Mutating a minibinder against an SbsA Ig-like domain

The surface covered by this binder was made of two neighbouring parts of the target: a stretch where strands met a loop, and a second loop leading into a helix. The target was an SbsA Ig-like domain-containing protein from Eubacteriales, possibly just one domain of it, and the binder was a helical protein of 91 residues. All structures and outcomes here were computed, and none was tested in an experiment.

Target sequence: MKLCNDTITVFNAKLDQTLDATVYVPTVIHGVSWYGGEKSTVDANGLKAASQYTIRIPLKADAGGKSYVDPVYWRNSADVAGLYTLNEGDLMVKGAYTDMLTLPAQIKALHGVTILAVTDNRRAPNAPHWKVVGT

Starting binder: SNMTPEEIEREIEKIIRGVKEKGPDYDKEEGFRSIEKLKSVVSPEIYQKFLIYFLNLVEAAANPDAKEIEENAIKFLRKLAKRAIEILRNN

On the target, the first stretch ran from D16 to A21 and the second from D99 to Q106. The binder's third helix faced them with K49, Y53 and N56, and its fourth with E68, I69, N72, F76, K79, L80 and R83. Every mutation was made in the binder, and each mutant was compared with the best design so far, which I will call the parent.

1. We begin with Y53G+R83Y, which was predicted to be strongly deleterious. In the parent, Y53 lay against the target's L19 and T102, while R83 touched T18 and hydrogen-bonded to its backbone. The mutant could not be placed on the target with confidence. Glycine removes a side chain and tends to loosen a helix, and tyrosine lacks arginine's flexible reach, so either change could have been responsible.

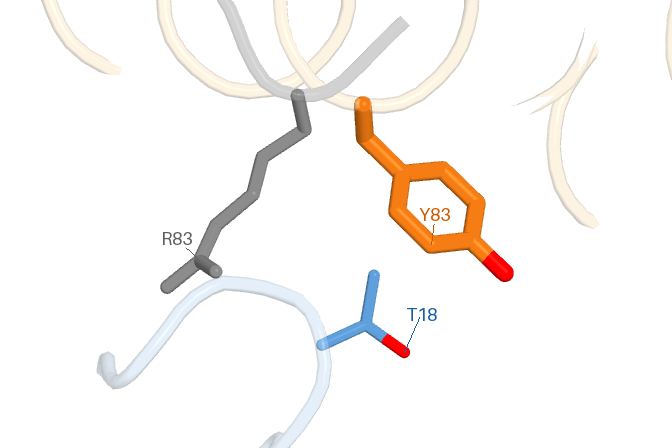
R83Y beside the target's T18, with the old side chain in gray, the new one in orange and target residues in blue. Dashes in these pictures mark polar contacts in a single prediction; the discussion ignores those that don't recur across predictions.

2. E68F, on its own, was expected to hurt a great deal. The glutamate had rested against the target's L103, and with phenylalanine there the model found no reliable arrangement of the complex. A greasy ring beside a leucine sounds attractive, but this position may have needed a flexible side chain with a tip that could stay in water.

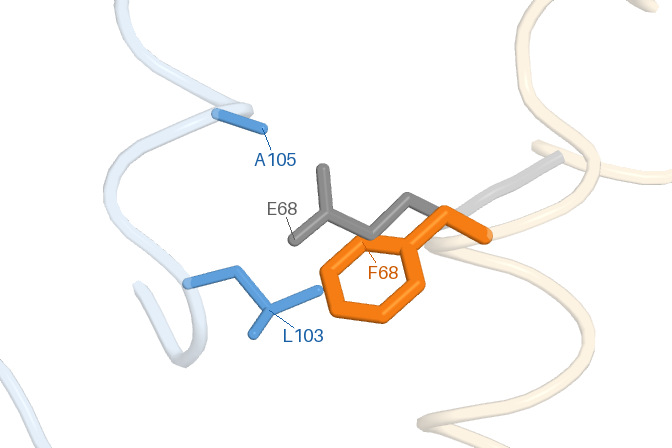
E68F with the target's L103 and A105.

3. With K79Y, predicted binding was sharply reduced. The lysine had lain along the target's L19 and donated a hydrogen bond to its backbone. The mutant's placement was too uncertain to read contacts from. Perhaps a rigid ring could not bring its polar group to the spot that a slender lysine reached.

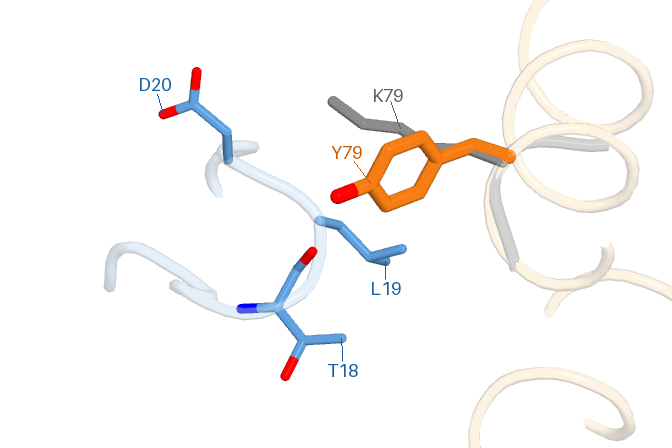
K79Y, laid onto the parent's pose, with the target's T18, L19 and D20.

4. Next came L55K, in the third helix, and the modelled interaction got stronger. Neither the leucine nor the lysine kept up a contact with the target, although the binder's nearby I52 now met the target's M100. Direct contacts did not explain the gain. A positive charge might have suited the neighbourhood of the target's acidic D99, or the helix might have settled differently. This mutant became the parent.

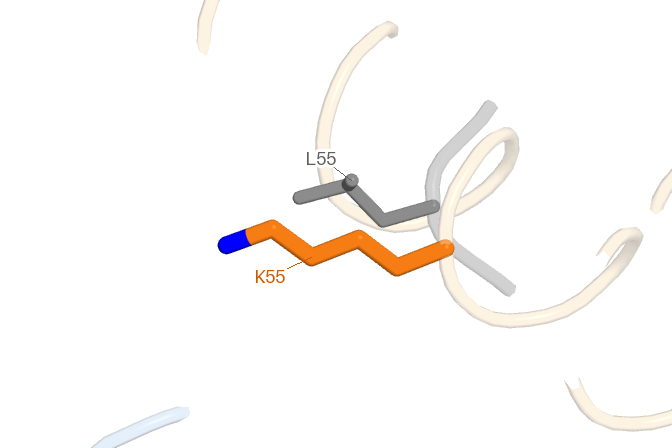
L55K, with no target residue near enough to be drawn.

5. I69Q+K79Q was predicted to be harmful. The isoleucine had covered A105 and Q106 on the target's helix, whereas glutamine reached only Q106. At position 79, glutamine preserved the hydrogen bond to the backbone of the target's L19 and also leaned on that residue. That made the lost nonpolar cover over A105 the likelier cause, though the mutations were not tested separately.

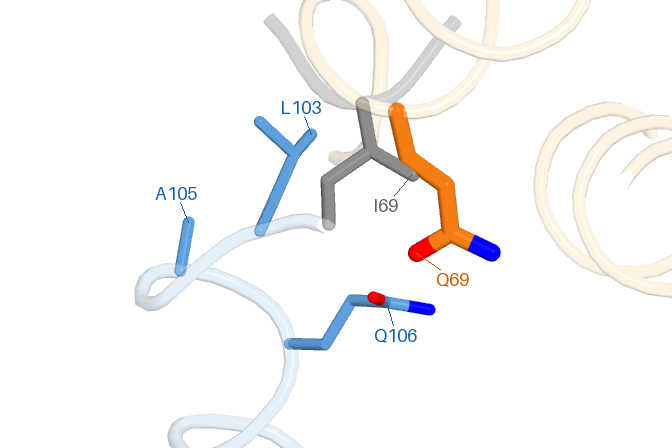
I69Q with the target's L103, A105 and Q106.

6. For N56W+I69D, the modelled interaction got much weaker. N56 had hydrogen-bonded to the target's T102 and Q106, with I69 alongside against A105 and Q106. No trustworthy complex emerged for the mutant. Tryptophan probably could not reproduce the bonding of a small amide, and aspartate put a charge where a hydrophobic side chain had been.

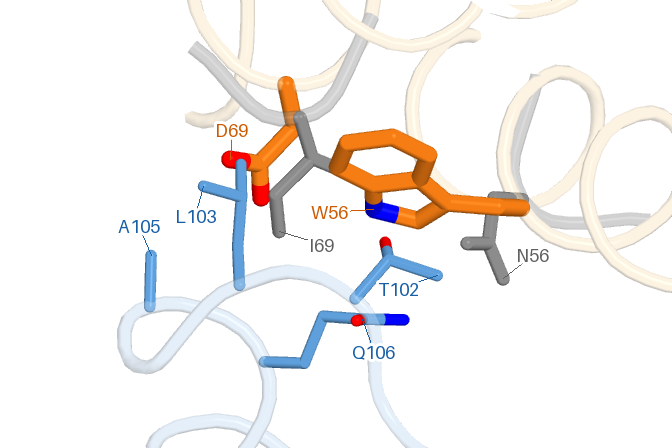
N56W+I69D, laid onto the parent's pose, with the target's T102, L103, A105 and Q106.

7. E68P+I69F was expected to hurt badly. These adjacent residues had covered the target's L103, A105 and Q106, and after the change the binder's position was uncertain. Proline has no backbone amide hydrogen to give to a helix and may have distorted this one. Phenylalanine may also have been too bulky for the isoleucine's place.

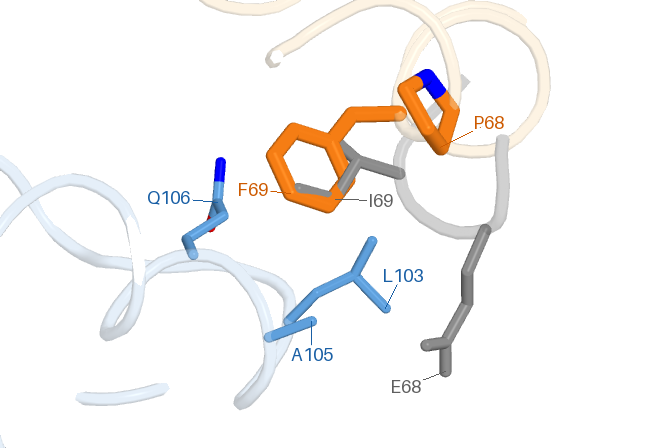
E68P+I69F with the target's L103, A105 and Q106.

8. Then came N72H, which was predicted to be neutral. In the current parent, the asparagine hydrogen-bonded to the target's T102 and touched L103. Histidine lost that bond but sat against both residues, so the ring's contact may have made up for it. With nothing gained, the parent kept N72.

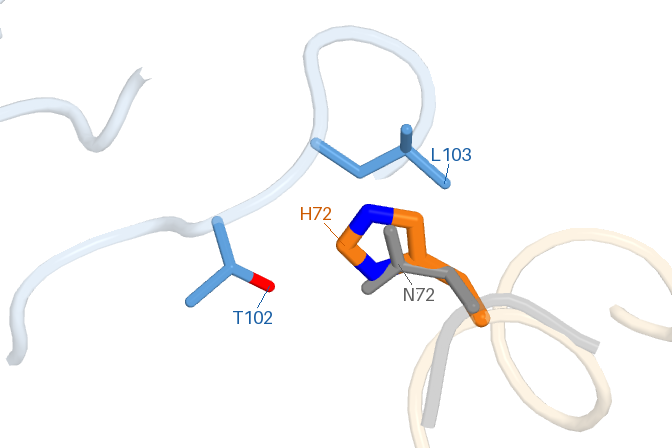
N72H with the target's T102 and L103.

9. Predicted binding was greatly reduced by E68P+K79L. Proline only grazed the target's L103, and the binder's neighbouring I69 lost touch with A105. Leucine at 79 could not make the lysine's hydrogen bond to the L19 backbone, and merely brushed the target's T18 and L19. The fourth helix thus seemed to loosen at both ends of the site, with neither mutation clearly to blame.

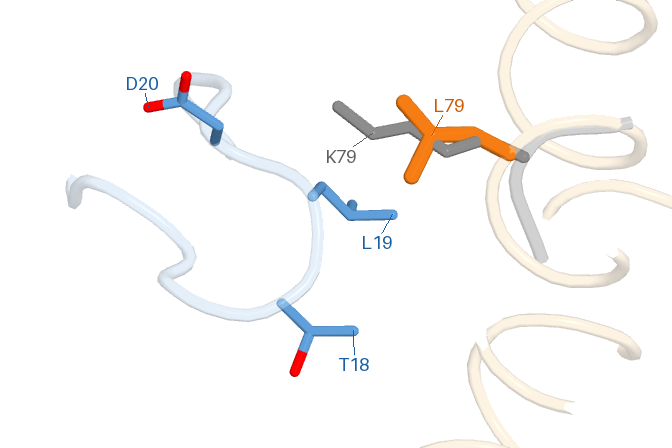
K79L with the target's T18, L19 and D20.

10. K20R left predicted binding essentially unchanged. This position lay in the binder's first helix, and neither side chain engaged the target consistently. The swap kept the positive charge and was away from the interface, which probably explained the lack of effect. It was not carried forward.

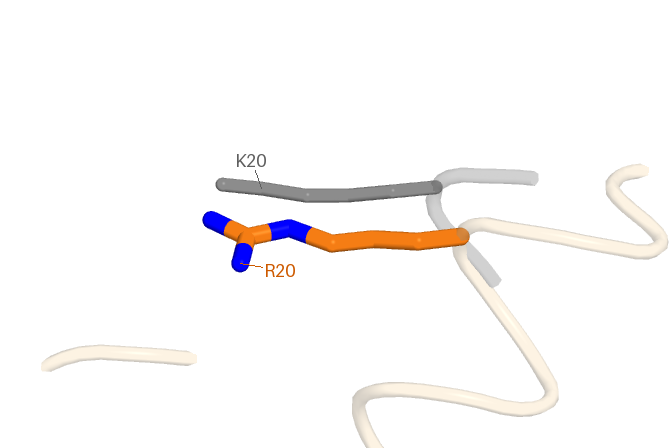
K20R, with no target residue within drawing range.

11. The single mutation Y53W was predicted to be highly deleterious. Tryptophan kept the tyrosine's contacts with the target's L19 and T102 and extended to V23, while the binder's F76 also reached T102. However, N56 lost its hydrogen bonds to T102 and Q106, I52 left M100, and the binder's E59 came close to the target's D99, negative against negative. The larger ring appears to have shifted the third helix, gaining local contact at its neighbours' expense.

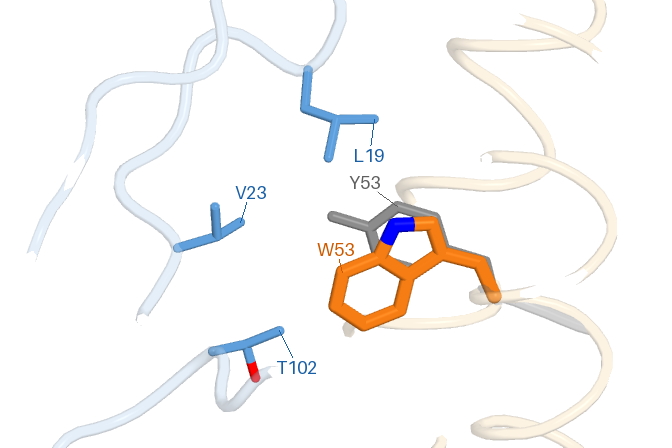
Y53W with the target's L19, V23 and T102, the parent laid onto the mutant's pose.

12. With Y53H+I69L, the modelled interaction got weaker. Histidine still met the target's L19 and T102, and the binder's K49 gained a hydrogen bond to T18. Leucine at 69 kept Q106 but touched L103 in place of A105. As with glutamine, a poorer result accompanied the loss of A105, suggesting that isoleucine's shape mattered. A more polar ring beside L19 could also have contributed.

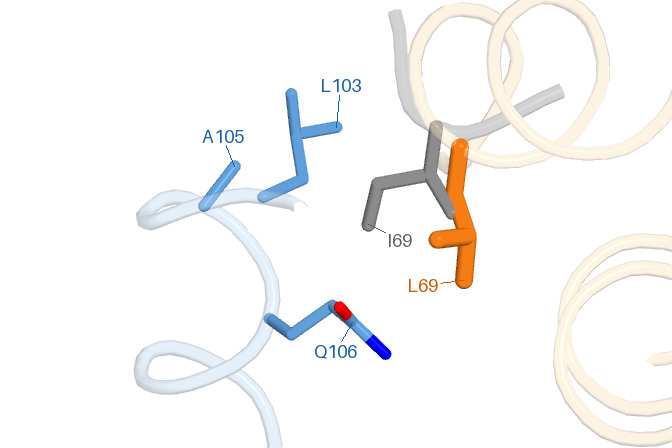
I69L with the target's L103, A105 and Q106.

13. K49P+L80F was predicted to be very harmful. K49 had formed a salt bridge with the target's D16, and L80 had nestled against L19. The model gave no dependable placement for the mutant. Proline removed the charge needed for that bridge and may have bent the third helix, while phenylalanine may have crowded L19.

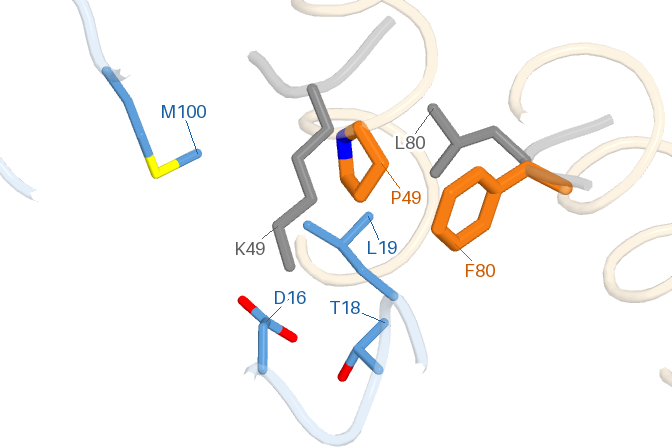
K49P+L80F with the target's D16, T18, L19 and M100.

14. For Y53W+F76V, predicted binding was reduced by a wide margin. Y53 and F76 had both lain against the target's L19, with F76 also covering A21, and the mutant had no convincing docked position. The short valine probably left that hydrophobic patch uncovered. But tryptophan alone had already fared very poorly, so this result said little about valine itself.

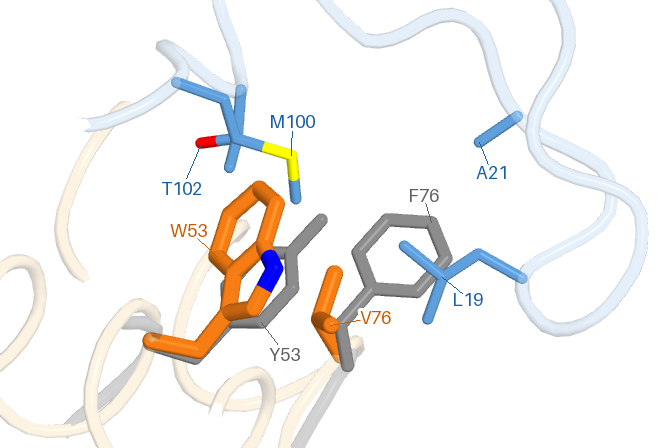
Y53W+F76V, laid onto the parent's pose, with the target's L19, A21, M100 and T102.

15. L80E+R83T was expected to hurt severely. In the parent, L80 touched the target's L19 and R83 lay against T18, but the mutant's contacts could not be assigned reliably. Glutamate brought a negative charge to a hydrophobic contact on an already acidic stretch. Threonine, short and less suited to helices, may also have failed to reach T18.

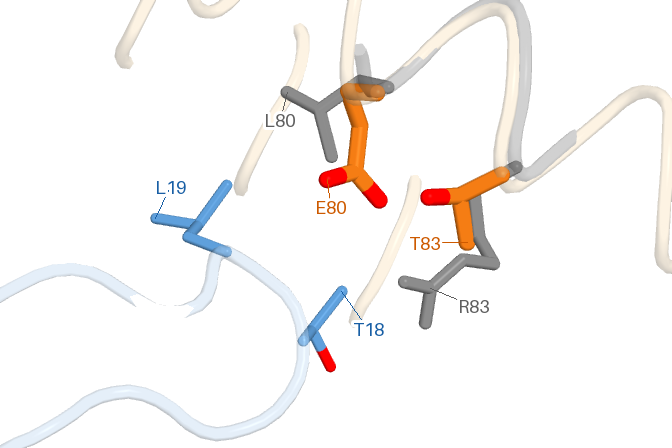
L80E+R83T, laid onto the parent's pose, with the target's T18 and L19.

16. Y53L+R83K was predicted to be beneficial. Leucine made only light contact with the target's L19 and T102, and lysine took over arginine's place against T18. Elsewhere, the binder's I52 gained contact with D99 and F76 with T102, while N56 gave up its hydrogen bond to T102. A smaller nonpolar residue at 53 may have let its neighbours settle closer, although the credit could not be divided between the mutations. Both were kept.

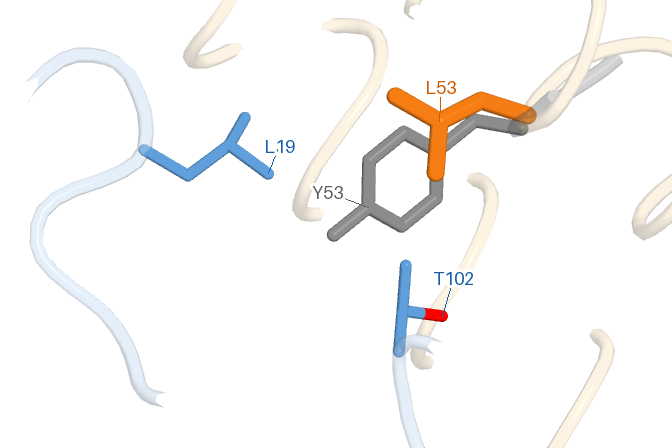
Y53L with the target's L19 and T102.

The best design overall therefore carried Y53L+L55K+R83K. Its modelled interaction was much stronger than that of the starting binder, and its interface was predicted with confidence.

Final binder: SNMTPEEIEREIEKIIRGVKEKGPDYDKEEGFRSIEKLKSVVSPEIYQKFLILFKNLVEAAANPDAKEIEENAIKFLRKLAKKAIEILRNN

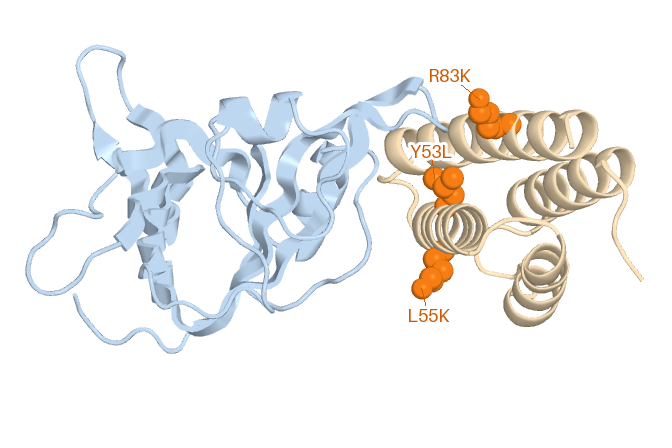
The whole final complex, with the target in pale blue, the binder in pale orange and the side chains that differ from the start as orange spheres.

So what did this target want from a binder? The predictions favored hydrophobic cover around its L19, supplied by the binder's F76 and L80, with F76 also spanning A21 and T102. Beside them, the best design had a modest leucine at 53. Against the target's A105 and Q106, no mutant that replaced I69 matched its parent, although each also carried another change.

Around these nonpolar contacts, the predictions favored polar side chains of suitable reach. In the final model, the binder's K49 paired with the target's D16, and K55 formed a salt bridge with D99 that had not been evident when it was introduced. K79 hydrogen-bonded to the L19 backbone, K83 lay against T18, and E68 against L103. The small amides N56 and N72 bonded to Q106 and T102 respectively, with histidine tolerated at 72.

The clearest things to avoid, each tested alone, were tryptophan at 53, phenylalanine at 68 and tyrosine at 79. Paired mutations also argued, less directly, against proline or glycine in the contacting helices and against acidic residues at 69 or 80. On the whole, the predictions favored intact helices, well-fitted hydrophobic side chains, and lysines facing the target's aspartates.